A phenylalanine on a strand, close to a tryptophan and a pair of helix leucines, marks this site on small ribosomal subunit protein bS16 from Candidatus Woesebacteria. The binder is a nanobody, and residues are numbered sequentially along each chain. Nothing here is measured: both the structures and the effects of mutations are computer predictions.

Target sequence: MIKIRLSRLGKRNKPFYRIVAIDESKKREGEPREVLGFWNPVKKEFKINQEKLEDWLKKGAVLNQSVKNLLGK

Starting nanobody: EVKLVESGGGLVQPGGSLRLSCAASGSTSSFPTMGWYRQTPGKQRDLVADIYYLGNTDYGDSVKGRFTISRDNTKNTVYLQMNSLKPEDTAVYYCYGRVGNSPDYWGQGTQVTVSS

In silico complex, binder last:
């Protein structure tokens, strides 16, 4: 199952997230199928590739809860 | 630098309609949440409506059923359709963008005046 989720990067106390499509059935960490964007709550920056996000959702990818909380589904 | 520009305000009679627009531009022009607050002289800014990137919405109680918020993510623009306007809707309407837990970016405001 492909999930759309947040992948935390950055240092302690400076969270920075990539928004990724990843195969949850595979146990390999840090190998997303595709990076869709980022969310930097510290610097107040956000970007997402809407076309790629929509394509993954049409293919049956599922938003995890943290992405639902961010994007409002 | 981030810039939010409101348009569509003006003078309208009670029962009338207006449509506000707010276009975002700059280094961050896309937001998880966008929306509108309004302020009358001597009062705090009140939530009018907000909309999430994927379309979920919230409305202030006094505008439910009369106002509709929408967004076009390809244009980085949020809209507020205001129907059945009342004198108490008279205010400066501020567009906002939120990335964190509270509004981070604000427009300059557009005046809406509802008067016979």
């Amino acid at each position: 199952m492909i999930k759309i989720r947040l992948s935390r990067l950055g240092k302690r106390n400076k969270p920075f997230y990539r928004i990724v499509a990843i195969d949850e059935s595979k146990k390999r960490e840090g190998e997303p199928r595709e990076v869709l964007g980022f969310w930097n709550p510290v610097k107040k920056e956000f970007k997402i590739n809407q076309e790629k996000l929509e394509d993954w959702l049409k293919k049956g990818a599922v938003l995890n809860q943290s992405v639902k909380n961010l994007l409002g589904k | 630098e981030v810039k939010l520009v409101e348009s569509g305000g003006g003078l309208v009679q009670p029962g009338g309609s207006l449509r506000l627009s707010c276009a975002a531009s700059g280094s961050t022009s896309s937001f998880p949440t966008m929306g509108w607050y309004r302020q009358t002289p001597g009062k705090q800014r009140d939530l009018v409506a907000d909309i999430y990137y994927l379309g979920n919405t919230d409305y202030g109680d006094s505008v439910k059923g009369r106002f509709t918020i929408s967004r076009d993510n390809t244009k980085n623009t949020v809209y507020l359709q205001m129907n059945s306007l009342k004198p108490e809707d008279t205010a400066v309407y501020y567009c906002y963008g939120r990335v964190g837990n509270s509004p981070d970016y604000w427009g300059q405001g557009t005046q809406v005046t509802v008067s016979s």

Initially, the nanobody's CDR1 loop rests on target F46 and L70, CDR2 mainly covers target L71 to K73, and CDR3 meets target W39 and K44 to F46. Each variant is compared with the working design, the best so far.

With T28→Y/S30→L/D104→S, computed binding goes down sharply. In CDR1, Y28 reaches target E45 and L30 stays against target F46. In CDR3, S104 loses the aspartate's salt bridge to target K44, while binder Y53 leaves target F46. Either loss may contribute.

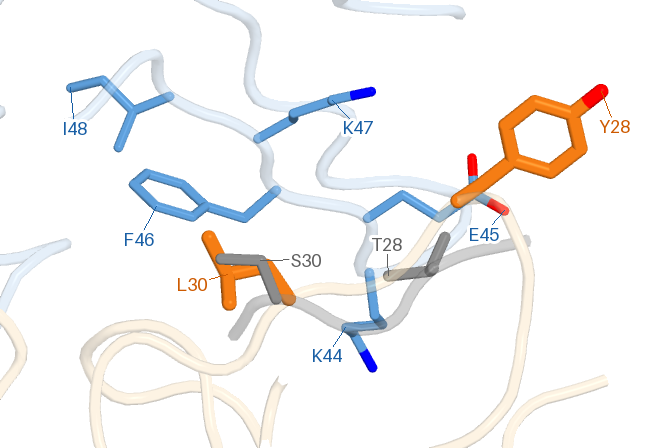
T28→Y/S30→L near target K44 to I48, with old side chains gray, new ones orange and target residues blue. In every panel, a dashed line is a polar contact in that particular model; the text follows the consensus of the predictions, so the two can differ.

Y52→L/V99→A/D104→Y also sends computed binding far down, leaving no reliable pose. The mutations shrink side chains that lay on target L71 and F46 and remove the charge paired with target K44, but their effects cannot be separated.

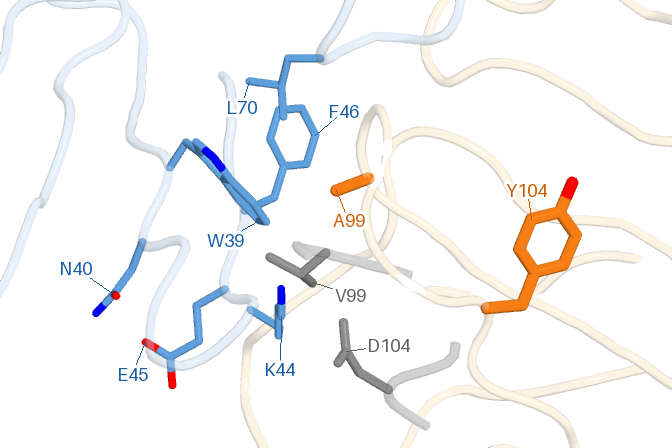
V99→A/D104→Y near target W39, K44 and F46.

P32→R/Y53→F brings a large drop in computed binding. R32 trades target F46 for L71 and G72, placing a charge on a largely nonpolar surface. F53 keeps the tyrosine's packing but loses its hydrogen bonds to target Q50 and the L71 backbone.

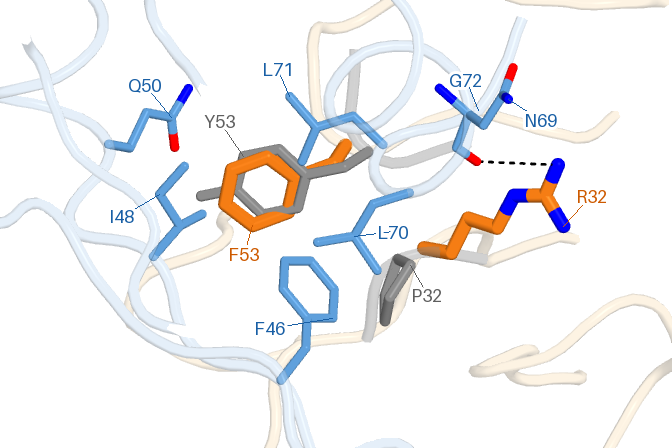
P32→R/Y53→F near target F46, Q50 and L71.

For S30→R/L54→F, computed binding falls steeply and the pose shifts. R30 hydrogen-bonds to target F46 and Q50. In CDR2, F54 reaches target L57 and L63 but gives up the leucine's backbone hydrogen bond with target L71, suggesting that the larger side chains displace the loops.

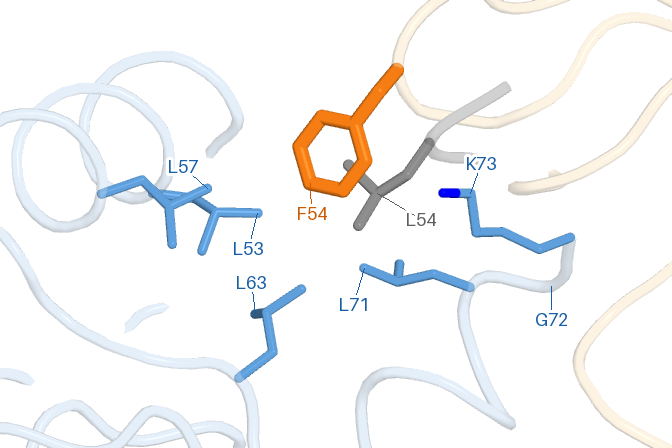
L54→F near target L57, L63 and L71.

T28→S/P32→L takes computed binding down. S28 gains a backbone hydrogen bond to target K47, and L32 adds target W39 to the proline's contacts. Binder L54 and Y105, however, stop packing on target K73 and K44, respectively, which may outweigh the gains.

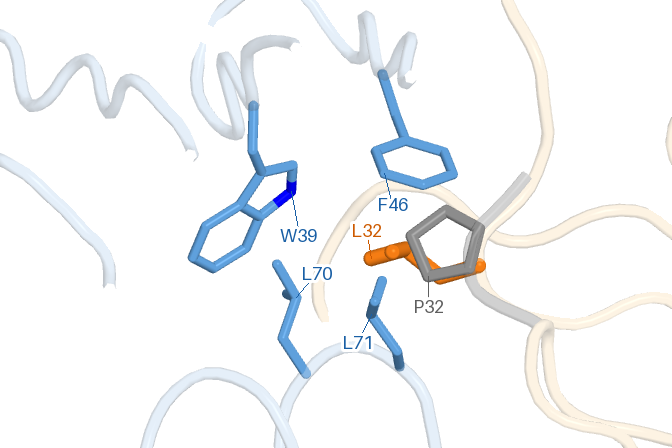
P32→L near target W39, F46 and L70.

With P32→M/Y105→F, computed binding goes up, and this variant becomes the working design. M32 keeps target F46 and L70 and adds W39 and L71; a flexible, nonpolar chain plausibly suits this cluster. Binder S29 and S30 gain hydrogen bonds to the target F46 backbone, as they did with L32. In CDR3, F105 still packs on target K44 but lacks the hydroxyl that bonded to its backbone. Neither mutation can take sole credit.

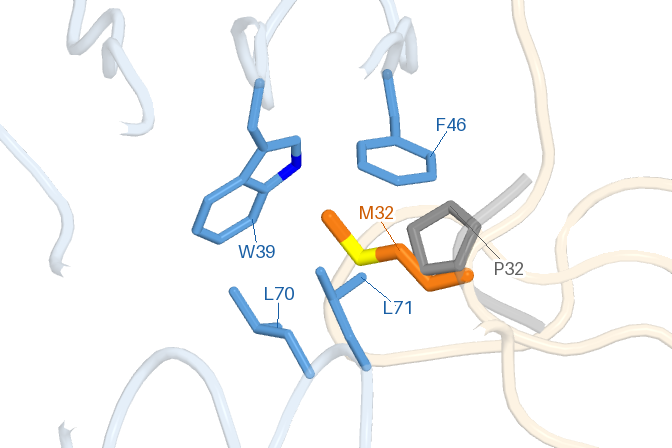
P32→M near target W39, F46, L70 and L71.

S30→L/D104→A lowers computed binding greatly. L30 retains the serine's contacts with target F46, whereas A104 loses both packing and the salt bridge at target K44. Binder N56 also leaves target G72, so the damage may extend to CDR2.

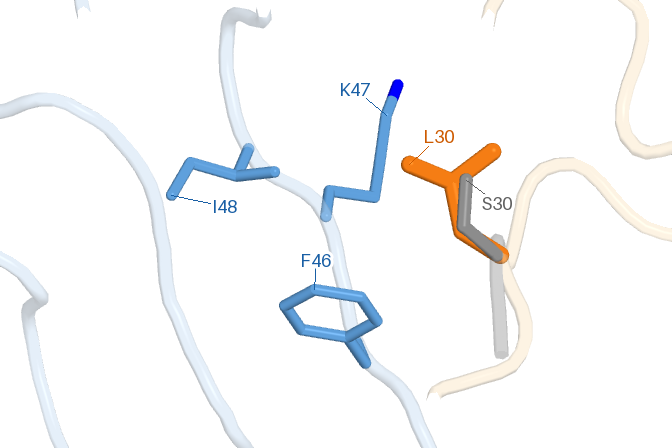
S30→L near target F46, K47 and I48.

After Y52→H/L54→D/N56→V, computed binding goes far down and no dependable pose emerges. These CDR2 positions covered target L70 to K73. The variant puts a charge where leucine met target L71 and removes the amide that bonded to the target G72 backbone, both plausible costs.

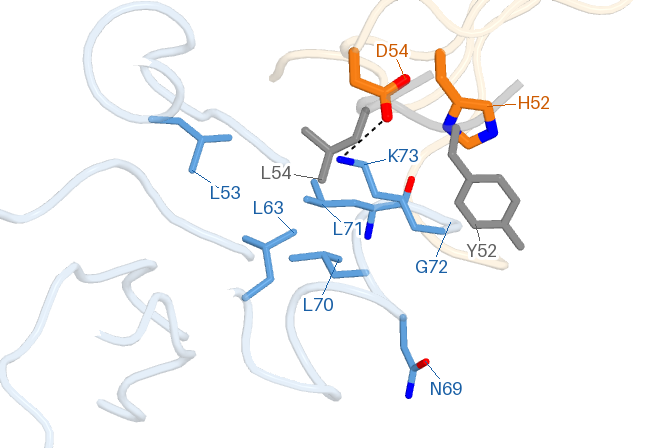
Y52→H/L54→D near target N69 to K73.

Y52→L/R98→T/D104→N moves computed binding up, and all three mutations carry forward. L52 keeps target L71 and G72 from the tyrosine's wider footprint. In CDR3, T98 drops the arginine's hydrogen bond to the target L70 backbone, and N104 packs on target K44 without a salt bridge, so that charge pair appears dispensable. Binder L54 gains target L53 and K73, and binder N56 switches its hydrogen bond to the target K73 backbone. A better-seated CDR2 may explain the gain.

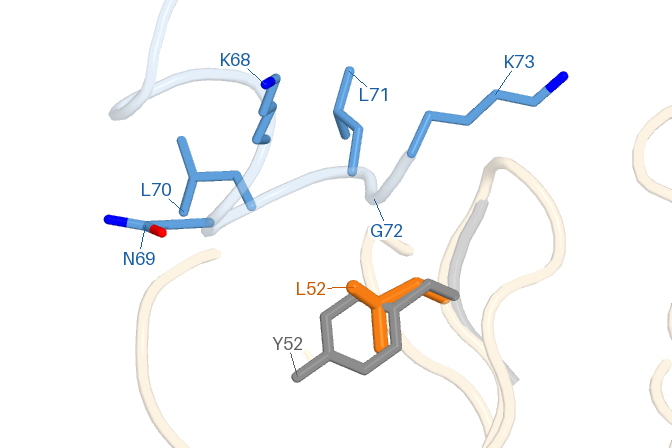
Y52→L near target L70, L71 and G72.

M32→V/N56→S drives computed binding down steeply, with no trustworthy pose. Both side chains become shorter: valine probably cannot span target W39 to L71 as methionine does, and serine may fall short of the target K73 backbone.

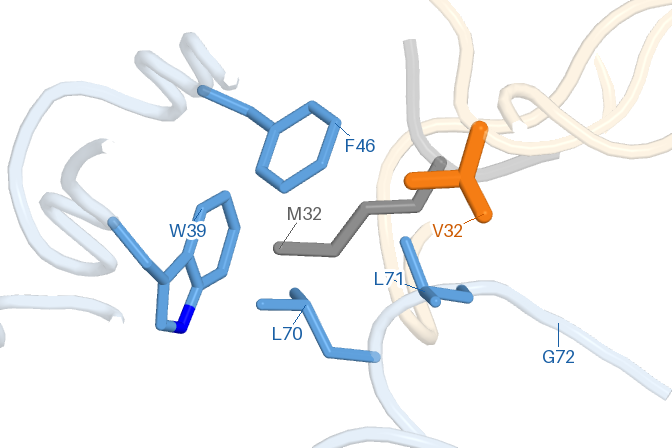
M32→V near target W39, F46, L70 and L71.

With M32→A/L52→Y, the fall in computed binding is large. A32 retains only target L71, Y52 moves from target L71 toward K73, and binder L54 loses its backbone bond with target L71. Because Y52 served in earlier working designs, the loss of methionine is the likelier cause.

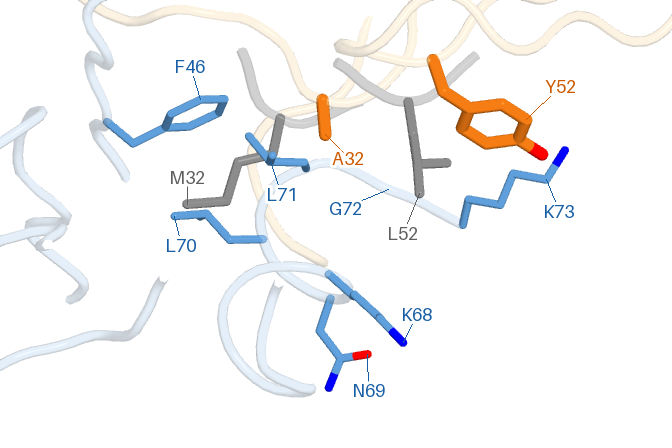
M32→A/L52→Y near target F46 and L70 to K73.

Computed binding for L52→N/G100→N/F105→E goes down heavily. N52 bonds to the target G72 backbone but leaves L71. In CDR3, N100 gains target W39 and K44, while E105 loses the ring's contact with target K44 despite its complementary charge. Binder M32 also leaves target L71, and binder L54 loses its backbone bond there. The new contacts apparently cannot repay these losses.

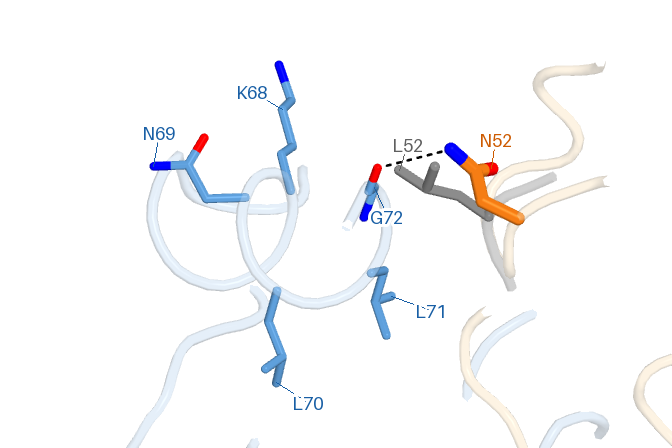
L52→N near target K68 to G72.

S29→F/S30→D/F105→Y leaves computed binding far lower and the pose uncertain. Both serines had bonded to the target F46 backbone, where a bulky ring or a charge may fit poorly. Y105 was tolerated at the start, making it a weaker suspect.

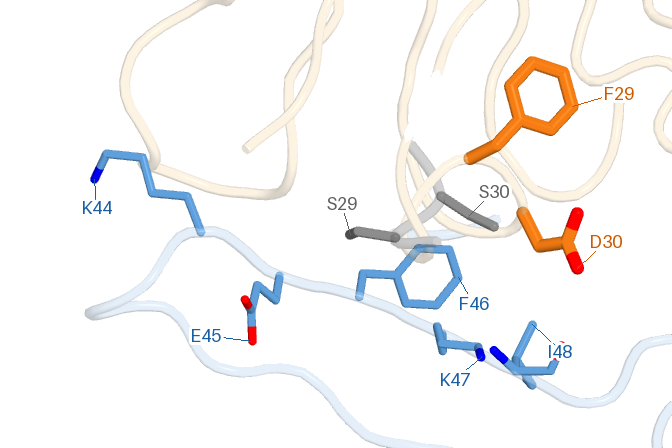
S29→F/S30→D near target K44 to I48, with the variant laid onto the earlier design's pose.

S29→K/L52→E/Y53→V pulls computed binding well down, again without a credible pose. Charges replace side chains that lay against target E45 and L71, and valine probably cannot cover target F46, I48, Q50 and L71 as the tyrosine does.

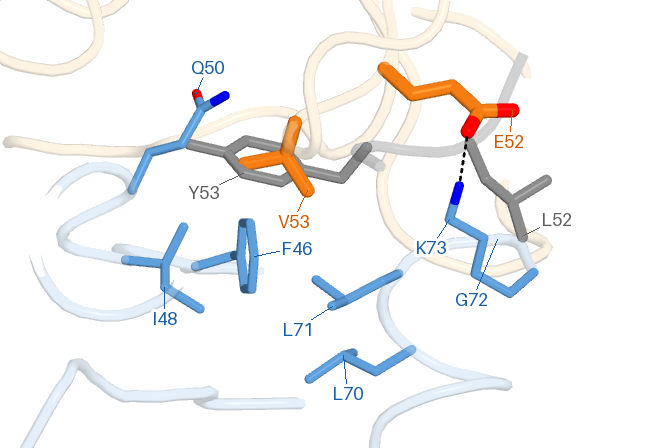
L52→E/Y53→V near target F46, I48, Q50 and L71.

With L54→D/N56→S, computed binding drops severely and the placement is unresolved. Aspartate is a poor chemical match for target L53 and L71, where the leucine packed, and serine may lose the asparagine's bond to target K73. Each mutation has appeared in another steep decline, but neither alone.

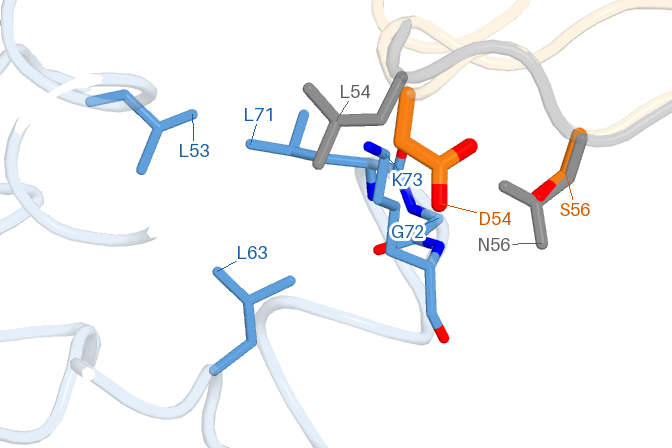
L54→D/N56→S near target L53 and L71 to K73, with the variant laid onto the earlier design's pose.

M32→V/N56→L/V99→E produces a large decrease in computed binding and a different pose. V32 and E99 only graze target F46, which their predecessors packed against, while L56 moves from target G72 and K73 to E54, L57 and K58. Weaker nonpolar cover of target F46 may let the binder slip.

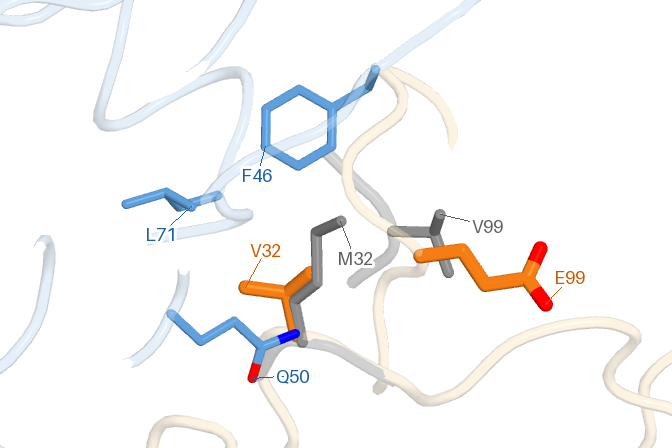
M32→V/V99→E near target F46, Q50 and L71, with the old binder laid onto the new pose.

Under Y53→W/N104→R, computed binding goes down markedly as the binder docks differently. W53 exchanges the tyrosine's contacts for a backbone hydrogen bond to target E54. R104 leaves target K44 for the backbone of G72 and K73. The larger ring may not fit, or the lysine may repel the arginine.

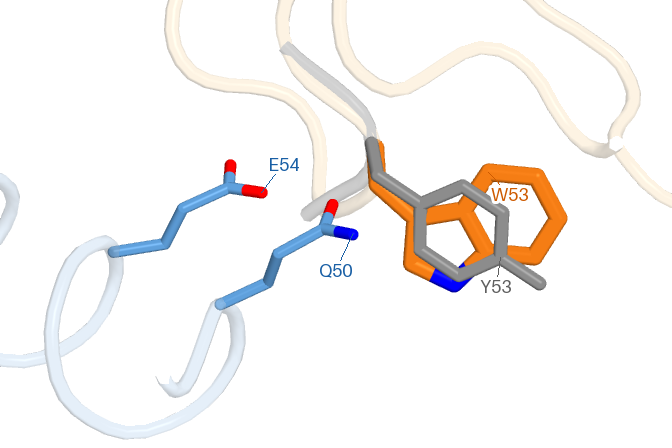
Y53→W near target Q50 and E54, with the old binder laid onto the new pose.

S30→Y/T33→I cuts computed binding deeply and alters the pose. Y30 loses the serine's hold on target F46 and merely brushes Q50. In the same loop, I33 packs on target L71 and K73, where threonine had only skimmed L70. Added bulk may pry CDR1 off the strand.

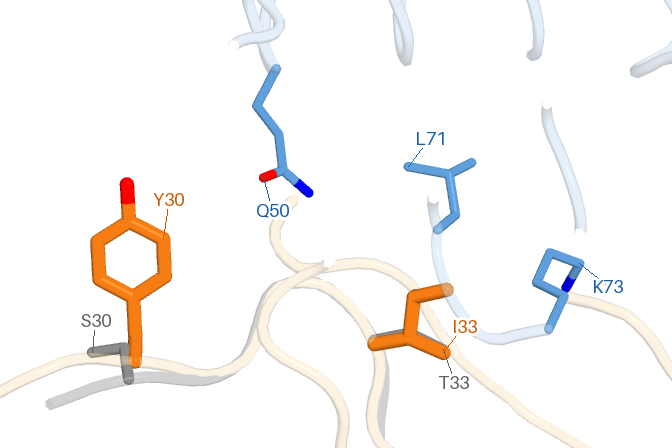
S30→Y/T33→I near target Q50, L71 and K73, with the old binder laid onto the new pose.

The best design overall carries P32→M/Y52→L/R98→T/D104→N/Y105→F. Its computed binding is above that of the start, and its interface is predicted with confidence.

Final nanobody: EVKLVESGGGLVQPGGSLRLSCAASGSTSSFMTMGWYRQTPGKQRDLVADILYLGNTDYGDSVKGRFTISRDNTKNTVYLQMNSLKPEDTAVYYCYGTVGNSPNFWGQGTQVTVSS

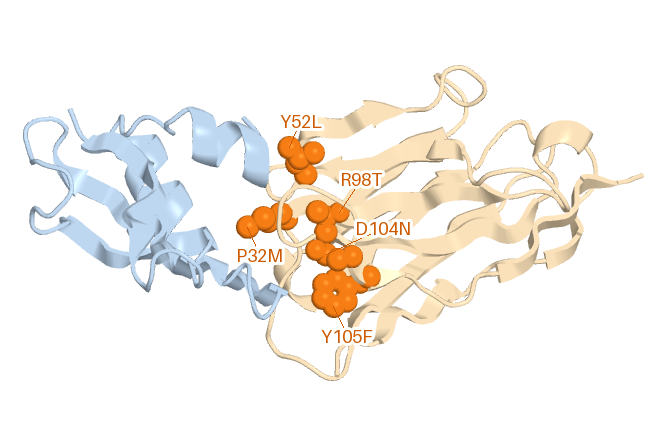
The final complex, with the target pale blue, the binder pale orange and side chains that differ from the start as orange spheres.

The predictions favor nonpolar cover of target W39, F46, L70 and L71, edged by hydrogen bonds to the target backbone. In CDR1, they favor methionine at 32 across that cluster and small serines at 29 and 30 against the target F46 backbone. In CDR2, they favor leucines at 52 and 54 around target L71, tyrosine at 53 bridging target F46 and L71, and asparagine at 56 for the target's C-terminal backbone. In CDR3, valine at 99 lies on target K44 to F46, and neutral N104 and F105 suffice against target K44.

The predictions disfavor larger or charged residues at binder 29 and 30, short or charged ones at 32, and charges at 52, 54 and 99. They also argue against replacing binder Y53 or losing the backbone bond between binder L54 and target L71. Because every variant combines mutations, these preferences remain inferences.